Student: The target is an SCP-2 sterol transfer family protein from Simiduia.

Target sequence: MSLTFTQLQQRFEAGFLPEKAAGLDSLFQYVVPDGSNFFMRVAGGALDLSAGDAVDPADLIITLEWHTLEQLLAGELSSMQAFMFGHIKVQGSLSLASRLIELFSTDAQH

Starting nanobody: EVQLVESGGGVVQPGRSLRLSCAASGFTVSKNLMHWVRQAPGKGLEWIGNILPGGPLNYNPSLKSLVTISRDDSTNTLYLQMNSLRAEDTAIYYCARTYVDDDGEIFAIGLDSWGKGTLVTVSS

Folding the sequences together gives this model.
């Protein structure tokens, strides 16, 4: 059963650590080949999800299948394990990729 | 040729500490994303943590209180300090690399180089 976009936003917000977002104003594009793309803006200590592709160039592009995303949000798979086993492709700044992991408690603890 | 050689494993008693080393050749450790990974008997691979070229550290949250990653740029060596070891920490420990380009960017899926591992056995 697929998450609605509202549920997706709620899952992201539940894990989000605003204190780790200090100074960040960054755009993260999620490419989901077997689902629907979305993007996340983290600015002012808050996150916001939007459906589709950002008009502005993303600072980091994350490519993963829907099942992998669900596992990450459920805390069943860590982002580093997913990356390590080739379930996540990351393009862009390594420092932002590292910050992205820090933005969420214990890497998708929900 | 890229090579990673882990050492420092062995049999240790529960509650003790152990420091593992990973000697790297064929590339500069401080310019790449370096990881520690382990595999317990009968289990899948578990990511322990990594260190970025600039020095920032990320840890598996379940292990964060037990491990410290560091590196020595003069010897091109990565370290894993493990404290308060438990029987469940028995595993083969690997170091691994994700290539980072000269601009500090990645265009990669996963780990591109691995060591052979060093066995740690935590036993009474």
């Amino acid at each position: 059963m697929s998450l609605t976009f509202t549920q997706l936003q709620q899952r992201f917000e539940a894990g989000f650590l605003p204190e780790k977002a200090a100074g960040l104003d960054s755009l993260f594009q999620y490419v989901v080949p077997d689902g629907s793309n979305f993007f996340m803006r983290v600015a002012g200590g808050a996150l916001d999800l939007s459906a589709g592709d950002a008009v502005d160039p993303a600072d980091l592009i994350i490519t993963l299948e829907w099942h992998t995303l669900e596992q990450l949000l459920a805390g069943e798979l860590s982002s580093m394990q997913a990356f390590m086993f080739g379930h996540i492709k990351v393009q862009g700044s390594l420092s932002l990729a590292s910050r992205l992991i820090e933005l969420f408690s214990t890497d998708a603890q929900h | 040729e890229v090579q990673l050689v882990e050492s420092g494993g062995g049999v240790v008693q529960p509650g003790r500490s152990l420091r593992l080393s990973c000697a790297a050749s064929g590339f500069t450790v401080s310019k790449n994303l370096m990881h520690w990974v382990r595999q317990a008997p009968g289990k899948g691979l578990e990511w322990i943590g990594n260190i970025l070229p600039g020095g920032p550290l990320n840890y598996n949250p379940s292990l964060k209180s037990l491990v410290t990653i560091s590196r020595d740029d003069s010897t091109n060596t990565l370290y894993l300090q493990m404290n308060s070891l438990r029987a469940e920490d028995t595993a083969i420990y690997y170091c691994a690399r994700t290539y980072v380009d000269d601009d500090g960017e990645i265009f990669a899926i996963g780990l591109d180089s691995w060591g052979k591992g060093t066995l740690v056995t935590v036993s009474s």

Tutor: All structures and binding outcomes here are predictions, with no measurements behind them.

Student: Numbering sequentially along each chain, the first candidate changes binder Leu57 to Asn and Thr98 to Pro. Is that a help, a hindrance, or neither?

Tutor: A predicted hindrance, so the start stays. These positions lie in the binding loops CDR2 and CDR3, respectively, but neither design docks reliably, so contacts cannot explain the result.

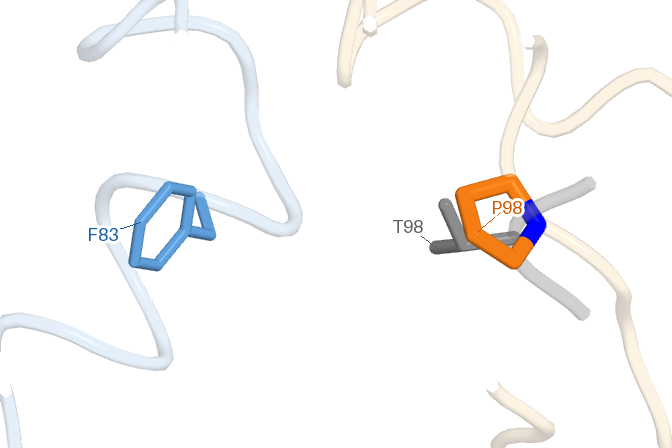
Binder Thr98 to Pro near target Phe83, with the old side chain gray, the new one orange and the target blue. These views use one predicted model apiece and draw its polar contacts as dashes; the text counts only contacts that most of the models share.

Student: Is the candidate with Ile106 to Glu and Gly110 to Leu predicted to be the better binder?

Tutor: No, predicted worse. It adds charge and bulk to CDR3, but without a trustworthy pose I cannot say what either does.

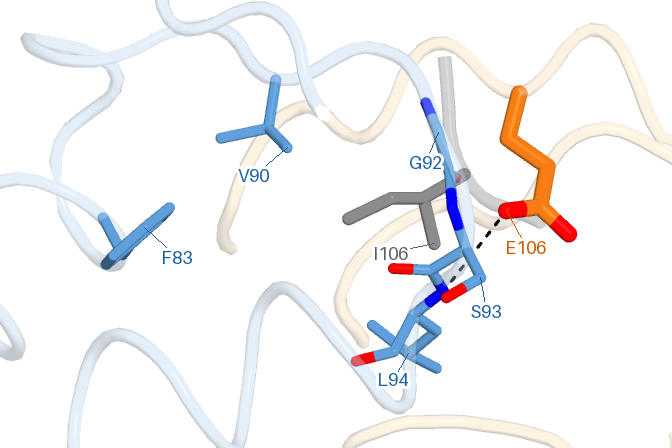
Binder Ile106 to Glu near target Phe83, Val90, Gly92 and Leu94.

Student: Does Gly110 to Leu alone weaken or strengthen the grip?

Tutor: It weakens the predicted grip. The pose is still uncertain, though CDR3 may need glycine's small size or flexibility here.

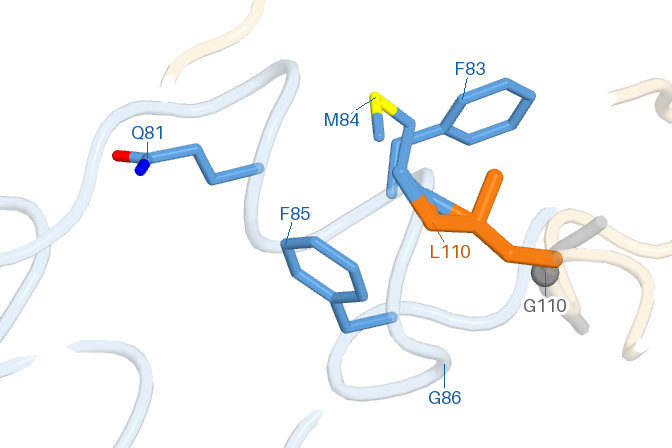
Binder Gly110 to Leu near target Phe83, Met84 and Phe85.

Student: Following Ile106 to Arg, how does the binder compare with the start?

Tutor: It is predicted to bind worse, again with no dependable contacts to read. A long, charged side chain may be a poor replacement for a compact hydrophobic one. The start remains the best design so far.

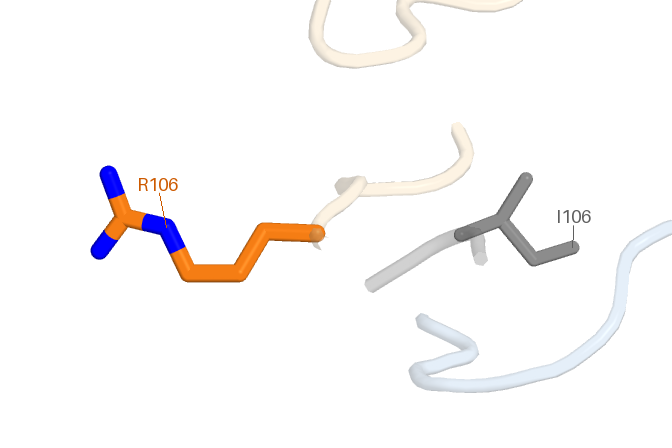
Binder Ile106 to Arg, with the old binder laid onto the new pose and no target residue close enough to draw.

Student: Evaluate Ile109 to Pro: better binder, worse binder, or equivalent?

Tutor: A better binder in the prediction, and it is carried forward. The nanobody now takes a credible pose, although its Pro109 makes no lasting target contact. Proline restricts the backbone, so it may help indirectly by shaping CDR3.

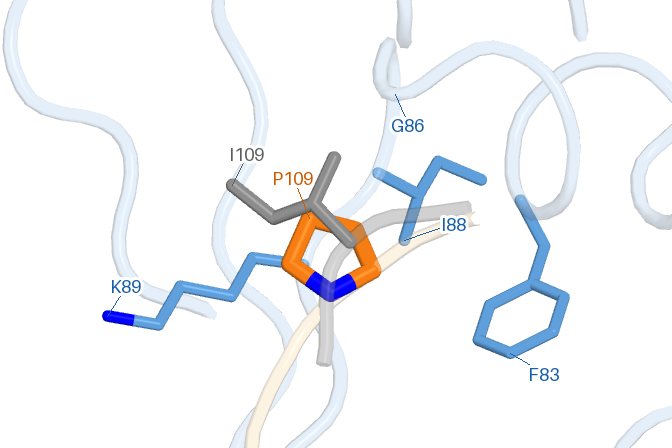
Binder Ile109 to Pro near target Phe83, Gly86, Ile88 and Lys89.

Student: On that background, what is your verdict on Ile106 to Tyr with Gly110 to Ile?

Tutor: A large predicted hindrance, so both are dropped. Binder Ile106 nestles against target Phe83, Val90 and Leu94 and shares a backbone hydrogen bond with target Gly92, while binder Gly110 grazes target Phe83. With the substitutions, the pose becomes unreliable. Crowding is plausible, but this pair cannot show which is responsible.

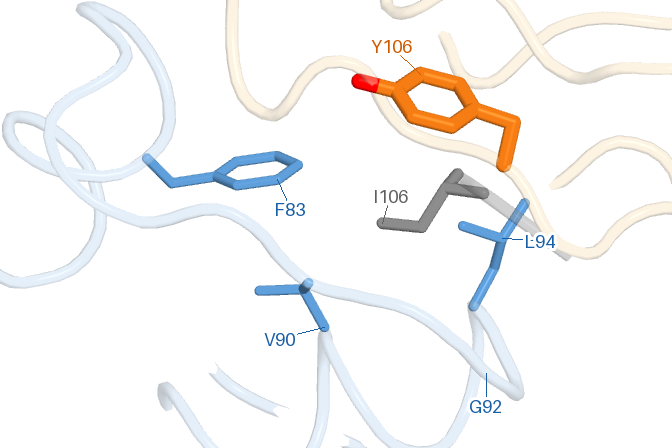
Binder Ile106 to Tyr near target Phe83, Val90, Gly92 and Leu94.

Student: Is the Glu105 to Arg candidate predicted to bind better?

Tutor: Yes, predicted better, and Arg105 joins Pro109 in the best design so far. Both glutamate and arginine rest against target Gly92 from this CDR3 position, so contacts do not explain the gain. Reversing the charge may suit the wider surroundings.

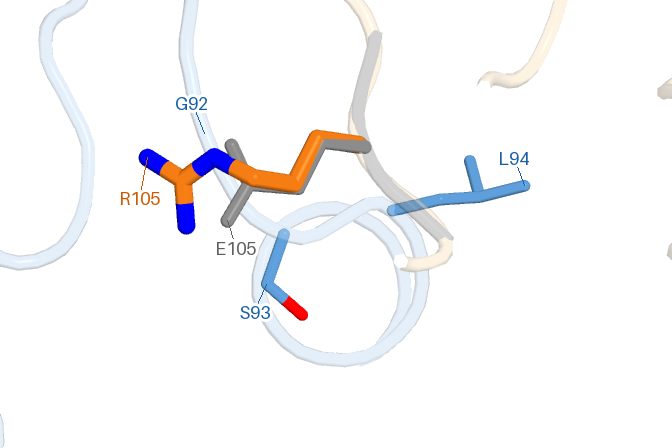
Binder Glu105 to Arg near target Gly92, Ser93 and Leu94.

Student: Does Leu111 to Tyr loosen or tighten the hold?

Tutor: It loosens the predicted hold greatly, so leucine stays. Leu111 in CDR3 lies against target Met84, a good hydrophobic match, whereas tyrosine leaves no convincing pose. Its larger ring and polar tip may not fit there.

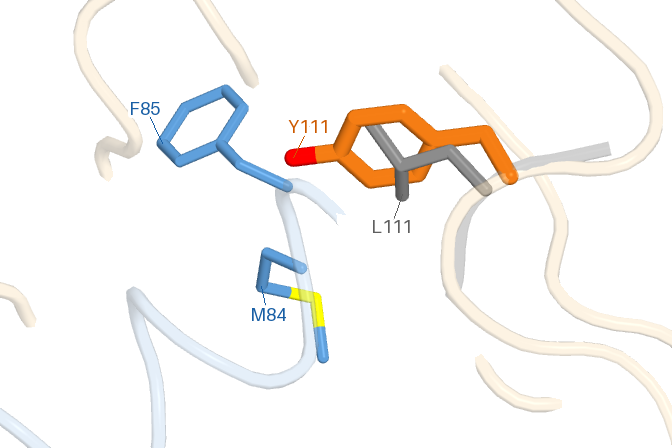
Binder Leu111 to Tyr near target Met84 and Phe85.

Student: After Val100 to Leu and Gly110 to Leu, how does the candidate compare with the best design so far?

Tutor: It is expected to bind far worse and is set aside. In CDR3, Val100 only brushes target Leu94, and Gly110 skims target Phe83 and Met84. Enlarging both loses the reliable pose, so light contact need not mean spare room. The earlier result for Gly110 to Leu alone makes it a suspect, without clearing its partner.

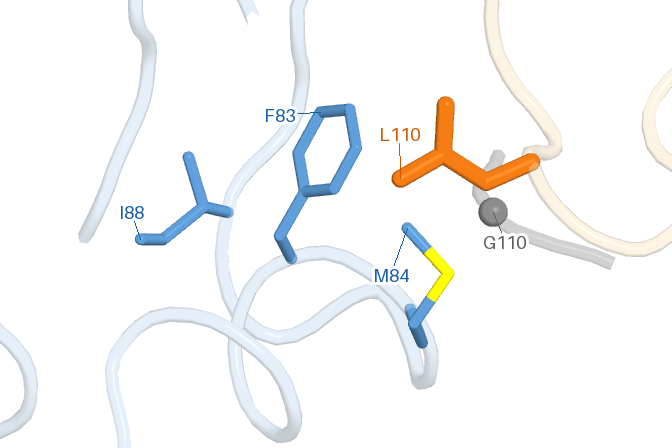
Binder Gly110 to Leu near target Phe83, Met84 and Ile88.

Student: Evaluate Arg105 to Asn with Ile106 to Met: better, worse, or equivalent?

Tutor: Worse, by prediction, and neither is kept. The pose shifts, and binder residue 105 moves from target Gly92 to Gln91. Binder Met106 keeps isoleucine's hydrophobic partners and adds target Ala97, but its backbone hydrogen bond switches from target Gly92 to Val90.

Hydrogen bonds also appear to target Gln81, Gln91 and Ser98. However, binder Trp47 loses target Met84, and binder Gly104 loses its backbone bond to target Leu94. The original alignment seems worth more than the added bonds.

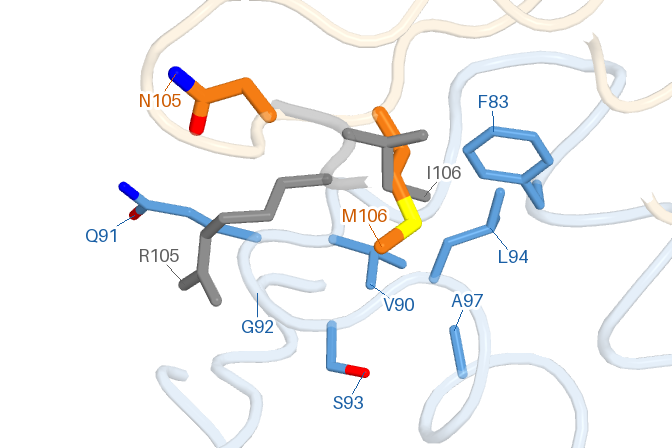
Binder Arg105 to Asn and Ile106 to Met near target Phe83, Val90, Gln91, Gly92, Leu94 and Ala97.

Student: Are Arg105 to Thr and Phe107 to Pro together a help, a hindrance, or neither?

Tutor: A computed hindrance, so both are discarded. Binder Thr105 still meets target Gly92. Binder Phe107 only grazes target Val90 and Gln91, while proline gains a backbone hydrogen bond to that glutamine. Yet binder Leu33 and Ile106 lose their packing against target Leu94 and Val90, respectively, which may outweigh the new bond.

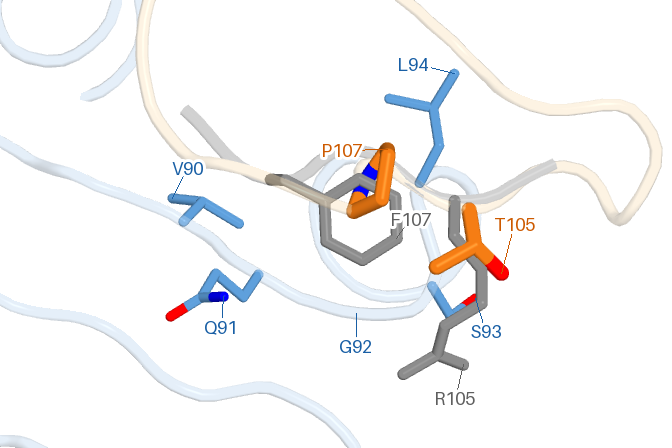
Binder Arg105 to Thr and Phe107 to Pro near target Val90, Gln91, Gly92 and Leu94.

Student: Is Ile106 to Tyr by itself predicted to give a better binder?

Tutor: No, predicted far worse, so isoleucine stays. Its fit against target Phe83, Val90 and Leu94 gives way to an uncertain pose. Tyrosine alone is enough to do the damage, probably because this hydrophobic patch cannot accommodate its rigid ring and hydroxyl.

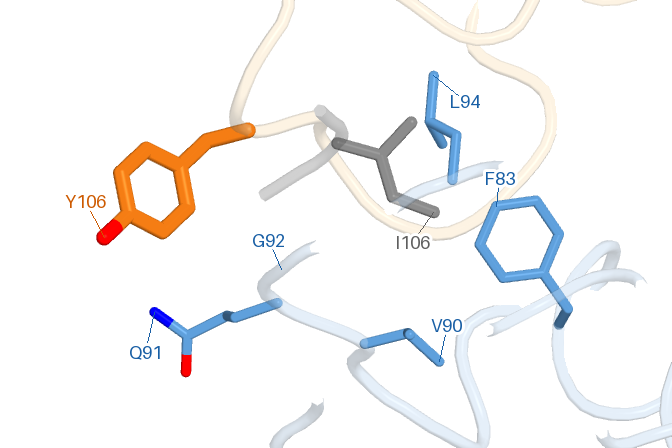
Binder Ile106 to Tyr near target Phe83, Val90, Gln91, Gly92 and Leu94.

Student: Does Pro53 to Leu in CDR2 weaken or strengthen the grip?

Tutor: It weakens the modelled grip and is not kept. Binder Pro53 sits against target Leu94, which the leucine hardly reaches despite being larger. The proline ring may hold the loop in a shape that favors this contact.

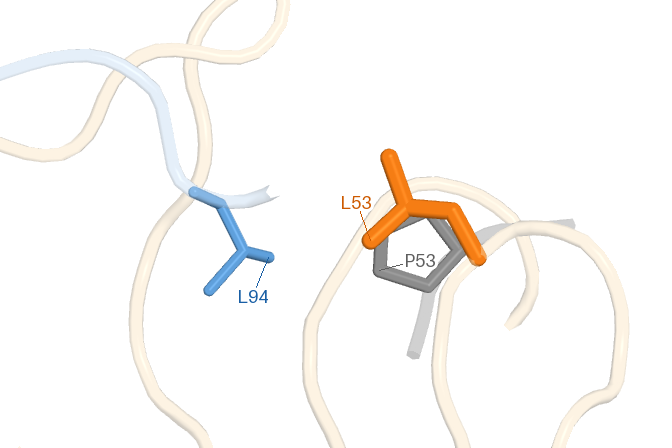
Binder Pro53 to Leu near target Leu94.

Student: Following Pro56 to Lys and Pro109 to Ser, how does binding compare?

Tutor: It is predicted to be better, and both carry forward. Neither proline has a steady target partner. Now Lys56 in CDR2 forms a salt bridge with target Glu102 and a hydrogen bond to target Ser98, while Ser109 in CDR3 meets target Lys89. Lysine's reach and positive charge suit that acidic spot, though either substitution could supply the gain. Proline is evidently not essential at binder position 109.

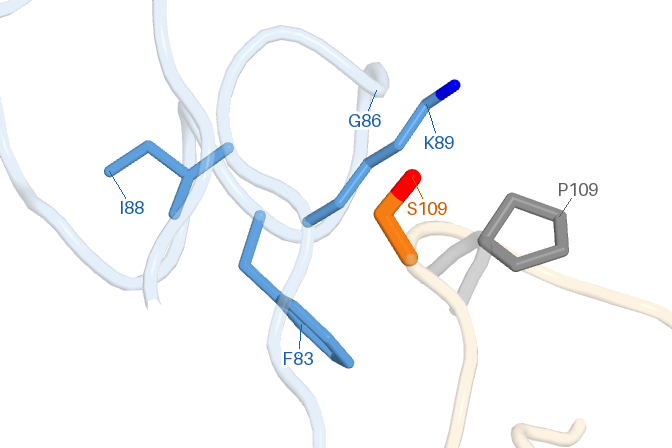
Binder Pro109 to Ser near target Phe83, Gly86, Ile88 and Lys89.

Student: Evaluate Phe107 to Asn: better, worse, or equivalent?

Tutor: Better, as computed, and it is kept. Asparagine settles against target Gln91, which phenylalanine only brushes. Binder Ala108 gains contact with target Phe83, and binder Val37 replaces binder His35 against target Met84. A smaller, polar side chain may suit the glutamine and let CDR3 sit closer.

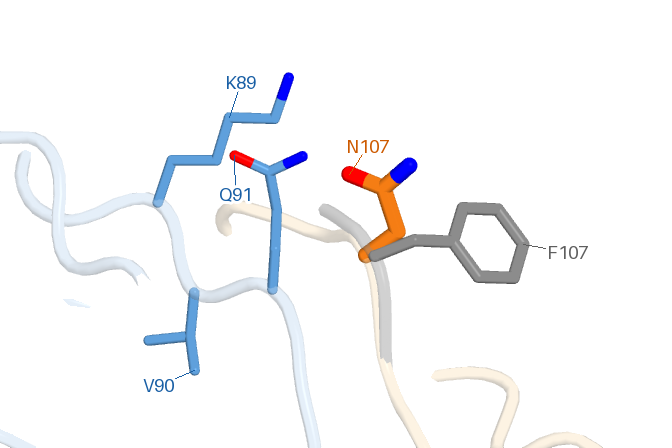
Binder Phe107 to Asn near target Lys89, Val90 and Gln91.

Student: What is your verdict on Asn58 to Phe with Leu111 to Pro?

Tutor: A predicted help, and both enter the best design so far. In CDR2, Asn58 contacts only target Met80, whereas Phe58 also reaches target Ser98, Ile101 and Gln109. Binder Pro111 preserves leucine's contact with target Met84.

Binder His35, Trp47 and Asn50 gain contacts with target Met84, Phe85 and Met80, respectively, while binder Val37 and Thr98 lose theirs with target Met84 and Phe83. The aromatic ring plausibly covers more hydrophobic surface, but neither substitution can be credited separately.

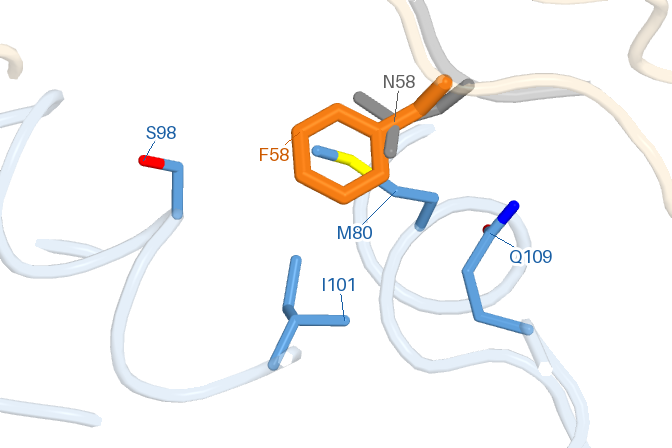
Binder Asn58 to Phe near target Met80, Ser98, Ile101 and Gln109.

Student: Is the Tyr59 to Phe candidate predicted to be the better binder?

Tutor: No, predicted comparable, so tyrosine stays. This CDR2 residue's backbone hydrogen bond to target Gln109 fades to a glancing contact. Neither that bond nor the tyrosine hydroxyl seems decisive.

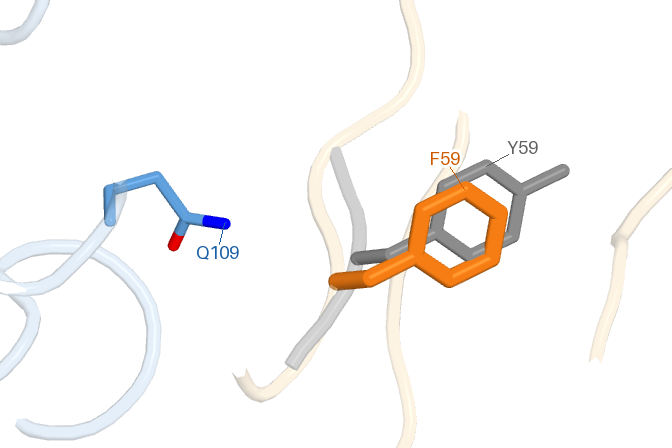
Binder Tyr59 to Phe near target Gln109.

Student: Which design ranks best overall?

Tutor: The one that differs from the start by Pro56 to Lys, Asn58 to Phe, Glu105 to Arg, Phe107 to Asn, Ile109 to Ser and Leu111 to Pro. It is predicted to bind far better than the start, with a confidently modelled interface.

Its sequence: EVQLVESGGGVVQPGRSLRLSCAASGFTVSKNLMHWVRQAPGKGLEWIGNILPGGKLFYNPSLKSLVTISRDDSTNTLYLQMNSLRAEDTAIYYCARTYVDDDGRINASGPDSWGKGTLVTVSS

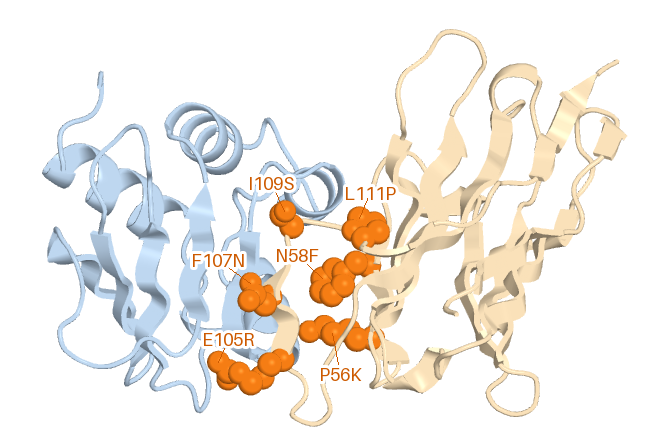
The whole final complex, with the target pale blue, the binder pale orange and side chains that differ from the start as orange spheres.

Student: What does this target want from a binder?

Tutor: The predictions favor a CDR3 that runs along the target's strand, with binder Gly104, Ile106, Ala108 and Gly110 bonding backbone to backbone with target Leu94, Gly92, Val90 and Phe83, respectively. Hydrophobic, branched isoleucine fares best at binder position 106, against target Phe83, Val90 and Leu94. Around it, the favored binder has positive Arg105, small polar Asn107 and Ser109, glycine at 110 and a compact nonpolar residue at 111.

They also favor hydrophobic cover: binder Leu33, Leu52 and Pro53 over target Leu94, and framework Val37, Leu45 and Trp47 over the target helix bearing Met80, Met84 and Phe85. In CDR2, aromatic Phe58 extends that cover and positive Lys56 pairs with target Glu102, though each arrives alongside another substitution.

The predictions argue against charge at binder position 106, tyrosine at 106 or 111, bulk at 110, leucine at 53, and trading established hydrophobic packing for extra hydrogen bonds.